The target is the cell-cycle regulation histidine triad protein from Bacillota.

Target sequence: MQDCVFCHVELEPKQRIVLENEHCMFLQLDTQEIPGAGVLVTKAHRESVFDLTPEEWNAVQPLLLQVKAYMEEAYRPDGYNIGWNCGAVGGQTLSHAHLHVLPRYADEFYAGKGIRHLYRSPENRRASASSGEQPE

Starting minibinder sequence: NRITMTESEVRAYGQREGERILRENAEKYRGARIKVFISGDYAYAFFIYPDEGIRAELVIENLELVPQ

The two are predicted to dock like this:
């Protein structure tokens, strides 16, 4: 993909390849705001995690463990959130599959709040589900 | 089978294994600096370049670290 910053890492000058294997890379932006945050991406252009080949999927797990080892040495996080945003409604803004790796620290304002925190907020009601029913 | 080692033993062993892997795979790893990274039950030889991504090889699994 000609204008994809994950297909062409050099298009974003602050982006660095931190770790890689045959099919995947772990990328970080050179910023001070979120120490250690980055994305694990396939080298091939795949739109979402559902489009990975078995070989690409099997390359994710060992690289993710290496990312964890790297982060423990470099940042010493107290925990992690990891996740794929899929589709625009799921918050995917770049159409190249990327696994967010977000180190978490005990002194965060939101320490202890997981990835469902915003999803479960009262403001996140669906318009079509005005009854508020839970499936029973 | 757990492998019990101190941190210093892990780092020495991992360095030796990384150097062996580099020699046996010189085309893949030439020019890399080797550093041992430990996480959970695993130890890795990280092959670090000035301007390229890090590559890693698993050198110990089922590790149990013990005090020095």
């Amino acid at each position: 993909m000609q204008d994809c910053v994950f297909c062409h890492v050099e298009l974003e000058p602050k982006q660095r390849i931190v770790l890689e294997n045959e099919h995947c890379m772990f990328l970080q932006l050179d910023t001070q705001e979120i120490p250690g945050a980055g994305v694990l991406v396939t080298k091939a252009h795949r739109e979402s995690v559902f489009d990975l080949t078995p070989e690409e999927w099997n390359a994710v797990q060992p690289l993710l463990l290496q990312v964890k080892a790297y982060m423990e040495e470099a940042y010493r996080p107290d925990g992690y959130n990891i996740g794929w945003n899929c589709g625009a409604v799921g918050g995917q803004t770049l159409s190249h599959a990327h696994l967010h790796v977000l180190p978490r620290y005990a002194d965060e304002f939101y320490a202890g709040k997981g990835i469902r925190h915003l999803y479960r907020s009262p403001e996140n009601r669906r318009a079509s589900a005005s009854s508020g029913e839970q499936p029973e | 089978n757990r492998i019990t080692m101190t941190e210093s033993e892990v780092r020495a062993y991992g360095q030796r294994e990384g150097e062996r892997i580099l020699r046996e795979n010189a085309e893949k790893y030439r020019g890399a600096r080797i550093k041992v990274f430990i996480s959970g039950d695993y130890a890795y030889a990280f092959f670090i370049y000035p301007d390229e991504g890090i590559r890693a090889e698993l050198v110990i699994e089922n590790l149990e670290l013990v005090p020095q």

All structures and changes in binding described here are a computational model's predictions, not experimental observations.

## Mutant 1: Phe37→Val

Phe37→Val, in the binder's second strand, greatly improves predicted binding. The starting design cannot be placed reliably on the target, whereas the mutant docks with Val37 against the target's helical residues Ala69 and Glu73. A compact side chain probably lets the strand approach the helix where an aromatic ring is too bulky. This mutant becomes the parent, the design on which further mutations are made.

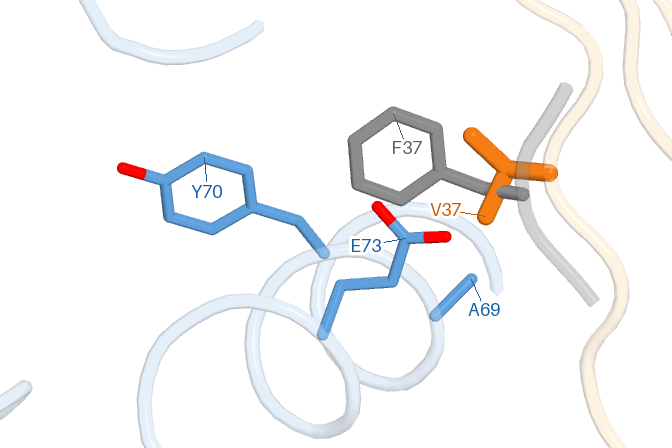
Phe37→Val beside target Ala69, Tyr70 and Glu73, with the old side chain in gray, the new one in orange and target residues in blue. Throughout, dashed lines are the polar contacts of just the one model drawn; some don't hold up in repeat predictions, and the text doesn't count them.

## Mutant 2: Ala56→Ser

With Ala56→Ser, in the binder's fourth strand, the modelled interaction gets much weaker. Ala56 rests against target Gln66 in the parent, but the serine mutant has no dependable docking arrangement. Serine adds only a hydroxyl, so the site may be too snug for it, or may bury it without a hydrogen-bond partner. Alanine stays.

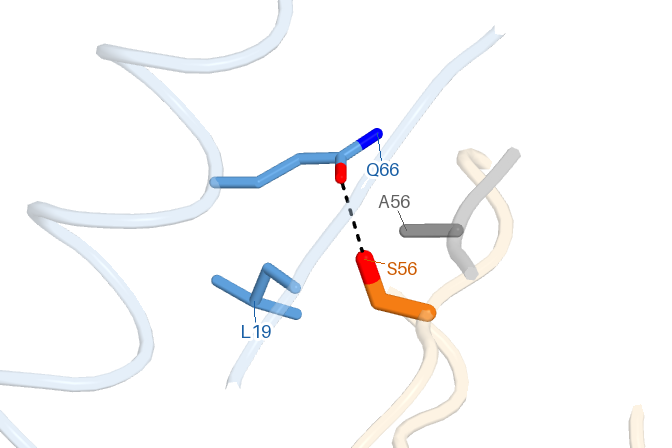
Ala56→Ser with target Leu19 and Gln66.

## Mutant 3: Leu22→Lys

Leu22→Lys, in the binder's first helix, comes out ahead in the prediction. Neither side chain keeps a consistent contact with the target, so the contacts do not explain the gain. Lys22 joins Val37 in the new parent.

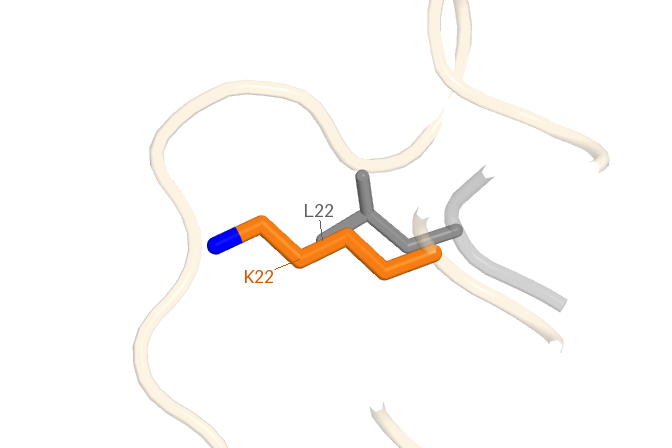
Leu22→Lys, with no target residue near enough to draw.

## Mutant 4: Lys35→Asp

Lys35→Asp, in the binder's second strand, is expected to hurt badly. The parent's lysine forms a salt bridge with target Glu73, and with aspartate the binder's placement becomes uncertain. The likely cause is the charge reversal, which removes an attraction and puts a negative side chain near a negative part of the target helix. Lys35 is kept.

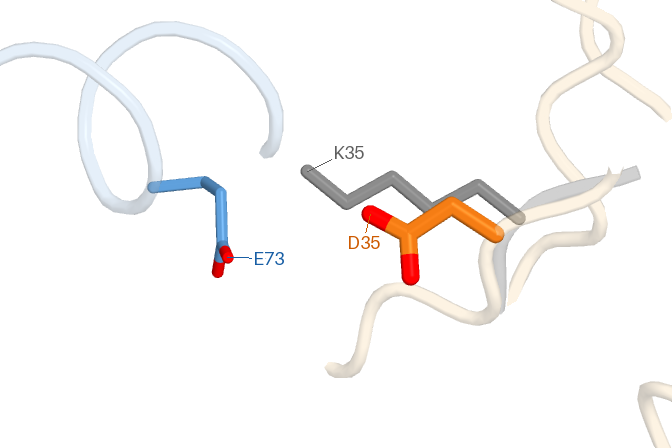
Lys35→Asp next to target Glu73.

## Mutant 5: Phe46→Trp

In the binder's third strand, Phe46→Trp is predicted to destabilize the complex severely. Phe46 touches target Leu19 and Tyr70, a hydrophobic patch shared between a strand and a helix. The tryptophan mutant yields no trustworthy docked structure. Both side chains are aromatic, but the larger double ring probably does not fit the space available. The parent retains phenylalanine.

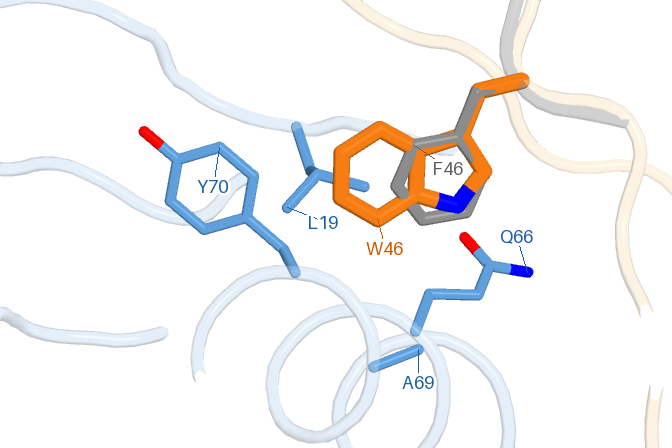
Phe46→Trp laid onto the parent's pose, with target Leu19, Gln66, Ala69 and Tyr70.

## Mutant 6: Gly53→Arg

Gly53→Arg, in the binder's fourth strand, makes the modelled interaction much stronger. Glycine offers only a backbone hydrogen bond to target Glu20. Arginine instead lies against target Ile17 and forms a salt bridge with Glu20. Its hydrocarbon stem and positive tip suit this mixed nonpolar and acidic surface, though this mutant alone cannot say which matters more.

Elsewhere, binder Arg55 now sits near the like charge of target Lys43, and binder Phe46 loses touch with target Leu19. Arg53 is carried forward with Val37 and Lys22.

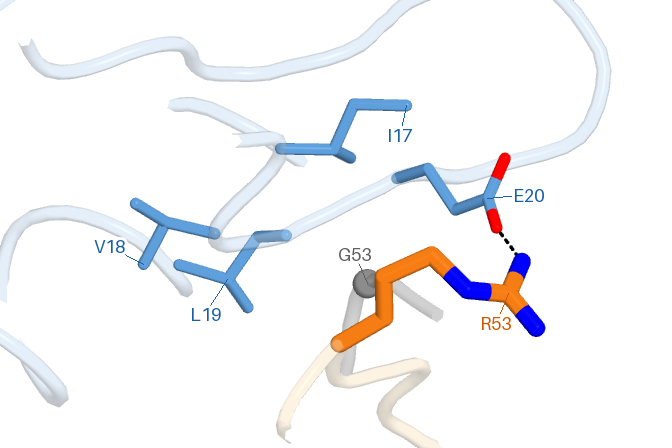
Gly53→Arg along target Ile17, Val18, Leu19 and Glu20.

## Mutant 7: Arg53→Tyr

Arg53→Tyr, at the same binder position, comes out behind in the prediction. Tyrosine still covers target Ile17, and it replaces the salt bridge to target Glu20 with packing and a hydrogen bond. Binder Ser39 also gains a hydrogen bond to target Lys68.

The cost seems to lie next door: binder Ile54 loses its backbone hydrogen bond with Glu20, and binder Arg55 loses both its packing and its salt bridge there. The rigid ring may shift the strand away from its partner. Arg53 remains.

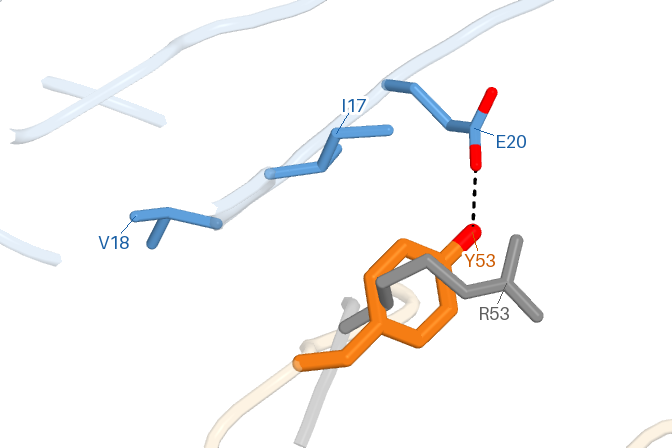
Arg53→Tyr with target Ile17, Val18 and Glu20.

## Mutant 8: Ala56→Tyr

After Ala56→Tyr in the binder's fourth strand, predicted binding is sharply reduced. Where the parent holds a methyl group against target Gln66, the mutant must accommodate a whole aromatic ring, and it finds no convincing position on the target. Crowding is the simplest interpretation, and the mutation is dropped.

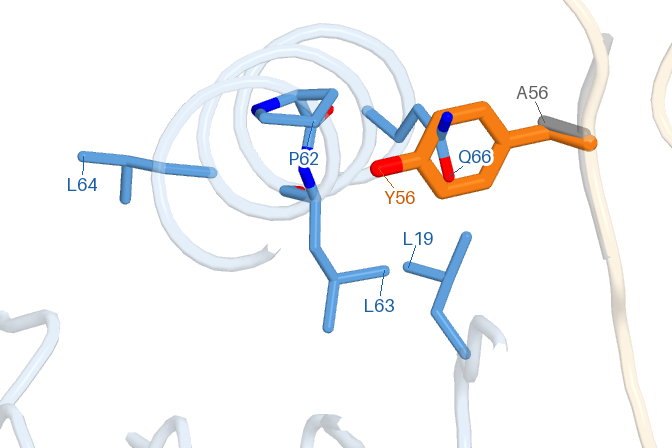
Ala56→Tyr superimposed on the parent's pose, with target Leu19, Pro62, Leu63, Leu64 and Gln66.

## Mutant 9: Tyr42→Met

Tyr42→Met, in the binder's third strand, leaves predicted binding essentially unchanged. Both side chains lean on target Leu65. This suggests that the contact needs nonpolar surface, which methionine also supplies, more than it needs a ring or a hydroxyl. With no clear gain, Tyr42 stays.

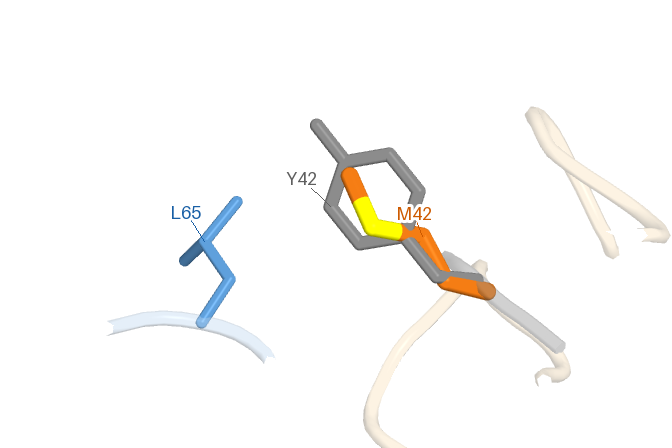
Tyr42→Met beside target Leu65.

## Mutant 10: Arg53→Ile

Arg53→Ile, in the binder's fourth strand, comes out about level with the parent in the prediction. Isoleucine cannot form the salt bridge to target Glu20, but it sits against both that residue and target Ile17. A positive charge therefore appears dispensable here. Arginine's advantage over glycine may come largely from covering this surface, or isoleucine's packing may make up for the lost charge. The parent keeps Arg53.

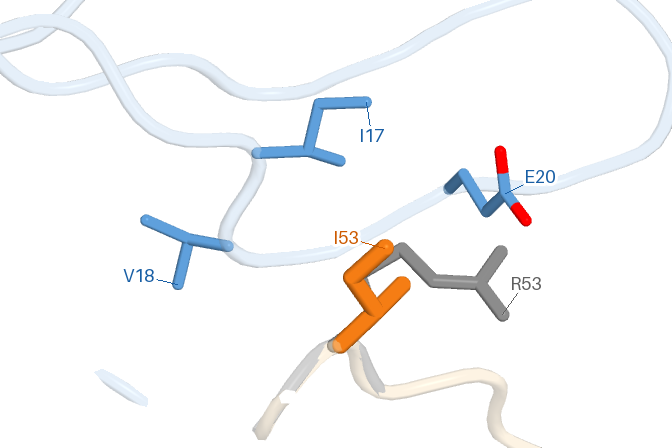
Arg53→Ile with target Ile17, Val18 and Glu20.

## Mutant 11: Ala56→Leu

Ala56→Leu, also in the binder's fourth strand, is expected to hurt a great deal. The parent's defined contact with target Gln66 gives way to an uncertain placement of the whole binder. Leucine is nonpolar like alanine, so polarity cannot be the common problem at this position. Serine, tyrosine and leucine are all larger than alanine, which points to a tight gap. Alanine is retained.

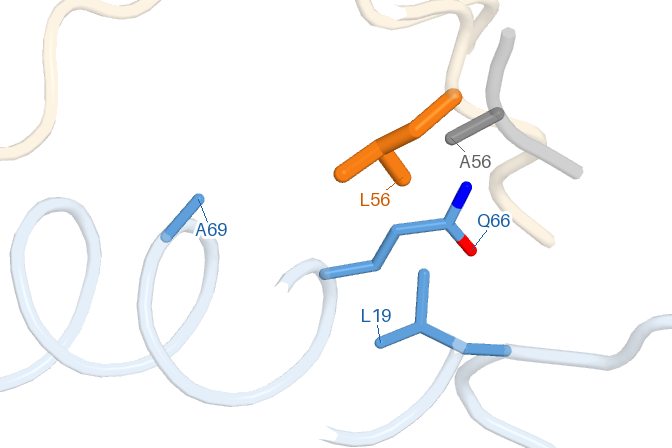
Ala56→Leu overlaid on the parent's pose, with target Leu19, Gln66 and Ala69.

## Mutant 12: Arg55→Glu

With Arg55→Glu in the binder's fourth strand, the modelled interaction gets weaker. Arg55 has mixed surroundings: it lies along target Glu20 and forms a salt bridge with it, but is also close to the positive target Lys43. Glutamate removes that repulsion and still touches Glu20, but now sets two negative charges together. The pairing with Glu20 appears to matter more, and Arg55 stays.

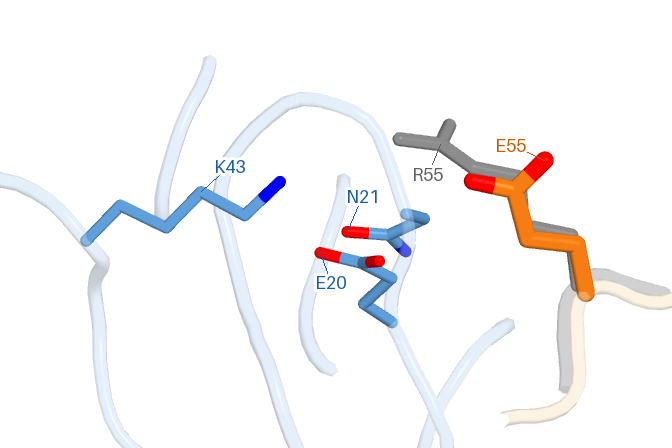
Arg55→Glu among target Glu20, Asn21 and Lys43.

## Mutant 13: Leu58→Pro

Leu58→Pro, farther along the binder's fourth strand, is expected neither to help nor to hurt appreciably. Neither residue engages the target in a lasting way. Proline often disrupts strands because it lacks a backbone amide hydrogen, but the predicted interface seems to tolerate it here. The mutation is not carried forward.

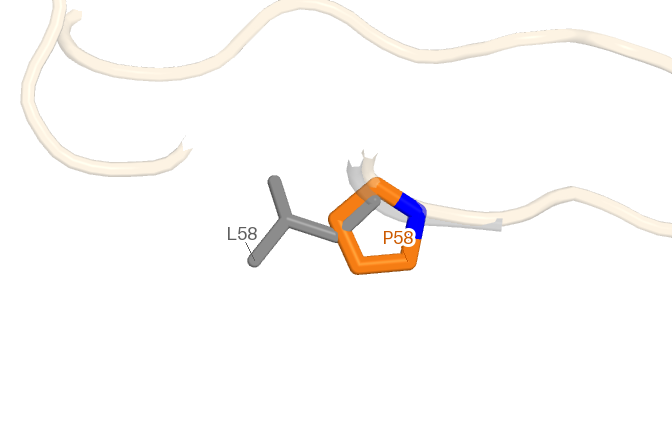
Leu58→Pro, with no target residue close enough to show.

## Mutant 14: Phe46→Gly

Phe46→Gly, in the binder's third strand, falls far behind in the prediction. In the current parent the ring meets target Ala69 and Tyr70, and without it no reliable complex emerges. Glycine probably leaves a cavity and may also loosen the strand. Taken with the tryptophan mutant, this suggests a site that needs filling but has little room to spare. Phe46 is kept.

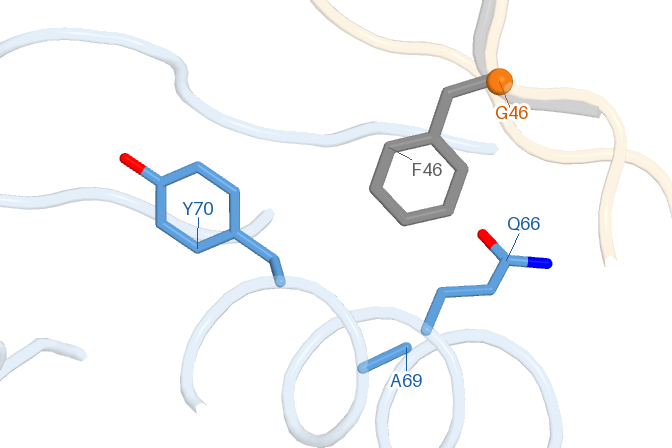
Phe46→Gly laid onto the parent's pose, with target Gln66, Ala69 and Tyr70.

## Mutant 15: Val37→Leu

Val37→Leu, in the binder's second strand, makes little difference to predicted binding. Leucine preserves valine's contacts with target Ala69 and Glu73. Binder Ser39 gains a hydrogen bond to target Lys68 and binder Phe46 regains target Leu19, yet these additions bring no clear benefit. The position seems to accept either branched aliphatic side chain more readily than the original phenylalanine. Val37 remains.

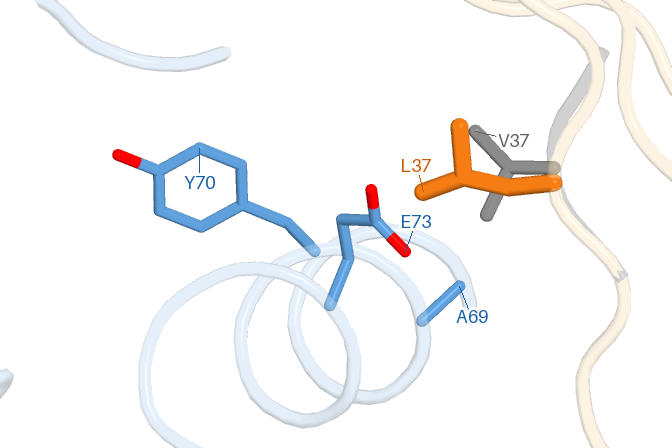
Val37→Leu beside target Ala69, Tyr70 and Glu73.

## Mutant 16: Ile54→Val

Ile54→Val, in the binder's fourth strand, is predicted to destabilize the complex. Both residues make backbone hydrogen bonds with the backbone of target Val18 and Glu20, and both touch target Leu19. Valine, one carbon shorter, no longer reaches target Tyr70. That lost hydrophobic contact is the likely cost, and a renewed contact between binder Phe46 and target Leu19 apparently does not offset it. Ile54 stays.

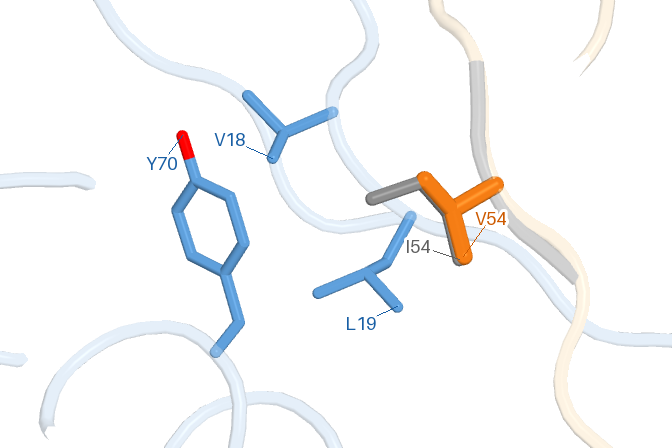
Ile54→Val with target Val18, Leu19 and Tyr70.

## The resulting design

The best design in the series is Leu22→Lys/Phe37→Val/Gly53→Arg. Its predicted binding is greatly improved over the start, and its interface is modelled with confidence.

Final sequence: NRITMTESEVRAYGQREGERIKRENAEKYRGARIKVVISGDYAYAFFIYPDERIRAELVIENLELVPQ

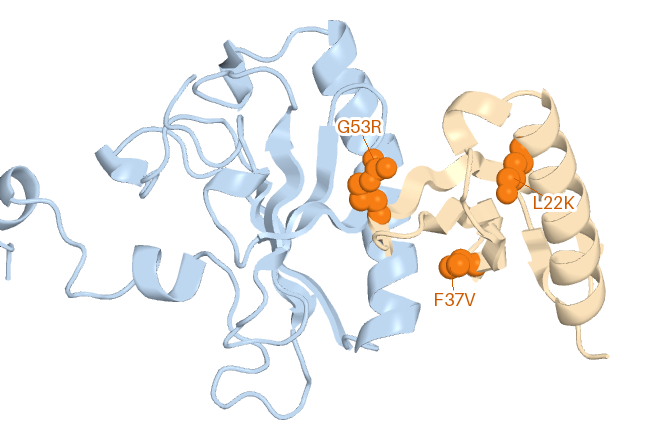
The whole final complex, with the target in pale blue, the binder in pale orange and the side chains that differ from the start as orange spheres.

## What this target wants from a binder

The predictions favor a binder that pairs one strand with the target's Ile17 to Glu20 strand and lays its sheet against the target helix spanning Leu65 to Glu73.

Along the target strand, binder Ile54 supplies the backbone pairing and has the reach to touch both target Leu19 and Tyr70. Binder position 53 favors a side chain that covers target Ile17 without disturbing neighboring contacts, with arginine and isoleucine about equal. Binder Arg55 complements target Glu20.

Against the target helix, the predictions favor closely matched sizes on the binder: alanine at 56, phenylalanine at 46, and valine or leucine at 37. Binder Lys35 provides a positive partner for target Glu73, and either tyrosine or methionine at binder position 42 covers target Leu65. Binder Ser39 touches target Ala69 and hydrogen-bonds to target Glu72, while binder Tyr44 meets target Gln66 and Ala69, but neither position is tested. Without direct target contact, lysine is preferred to leucine at binder position 22.

The predictions favor avoiding acidic residues at binder positions 35 and 55, side chains larger than alanine at 56, tryptophan or glycine at 46, phenylalanine at 37, glycine or tyrosine at 53, and the shorter valine at 54.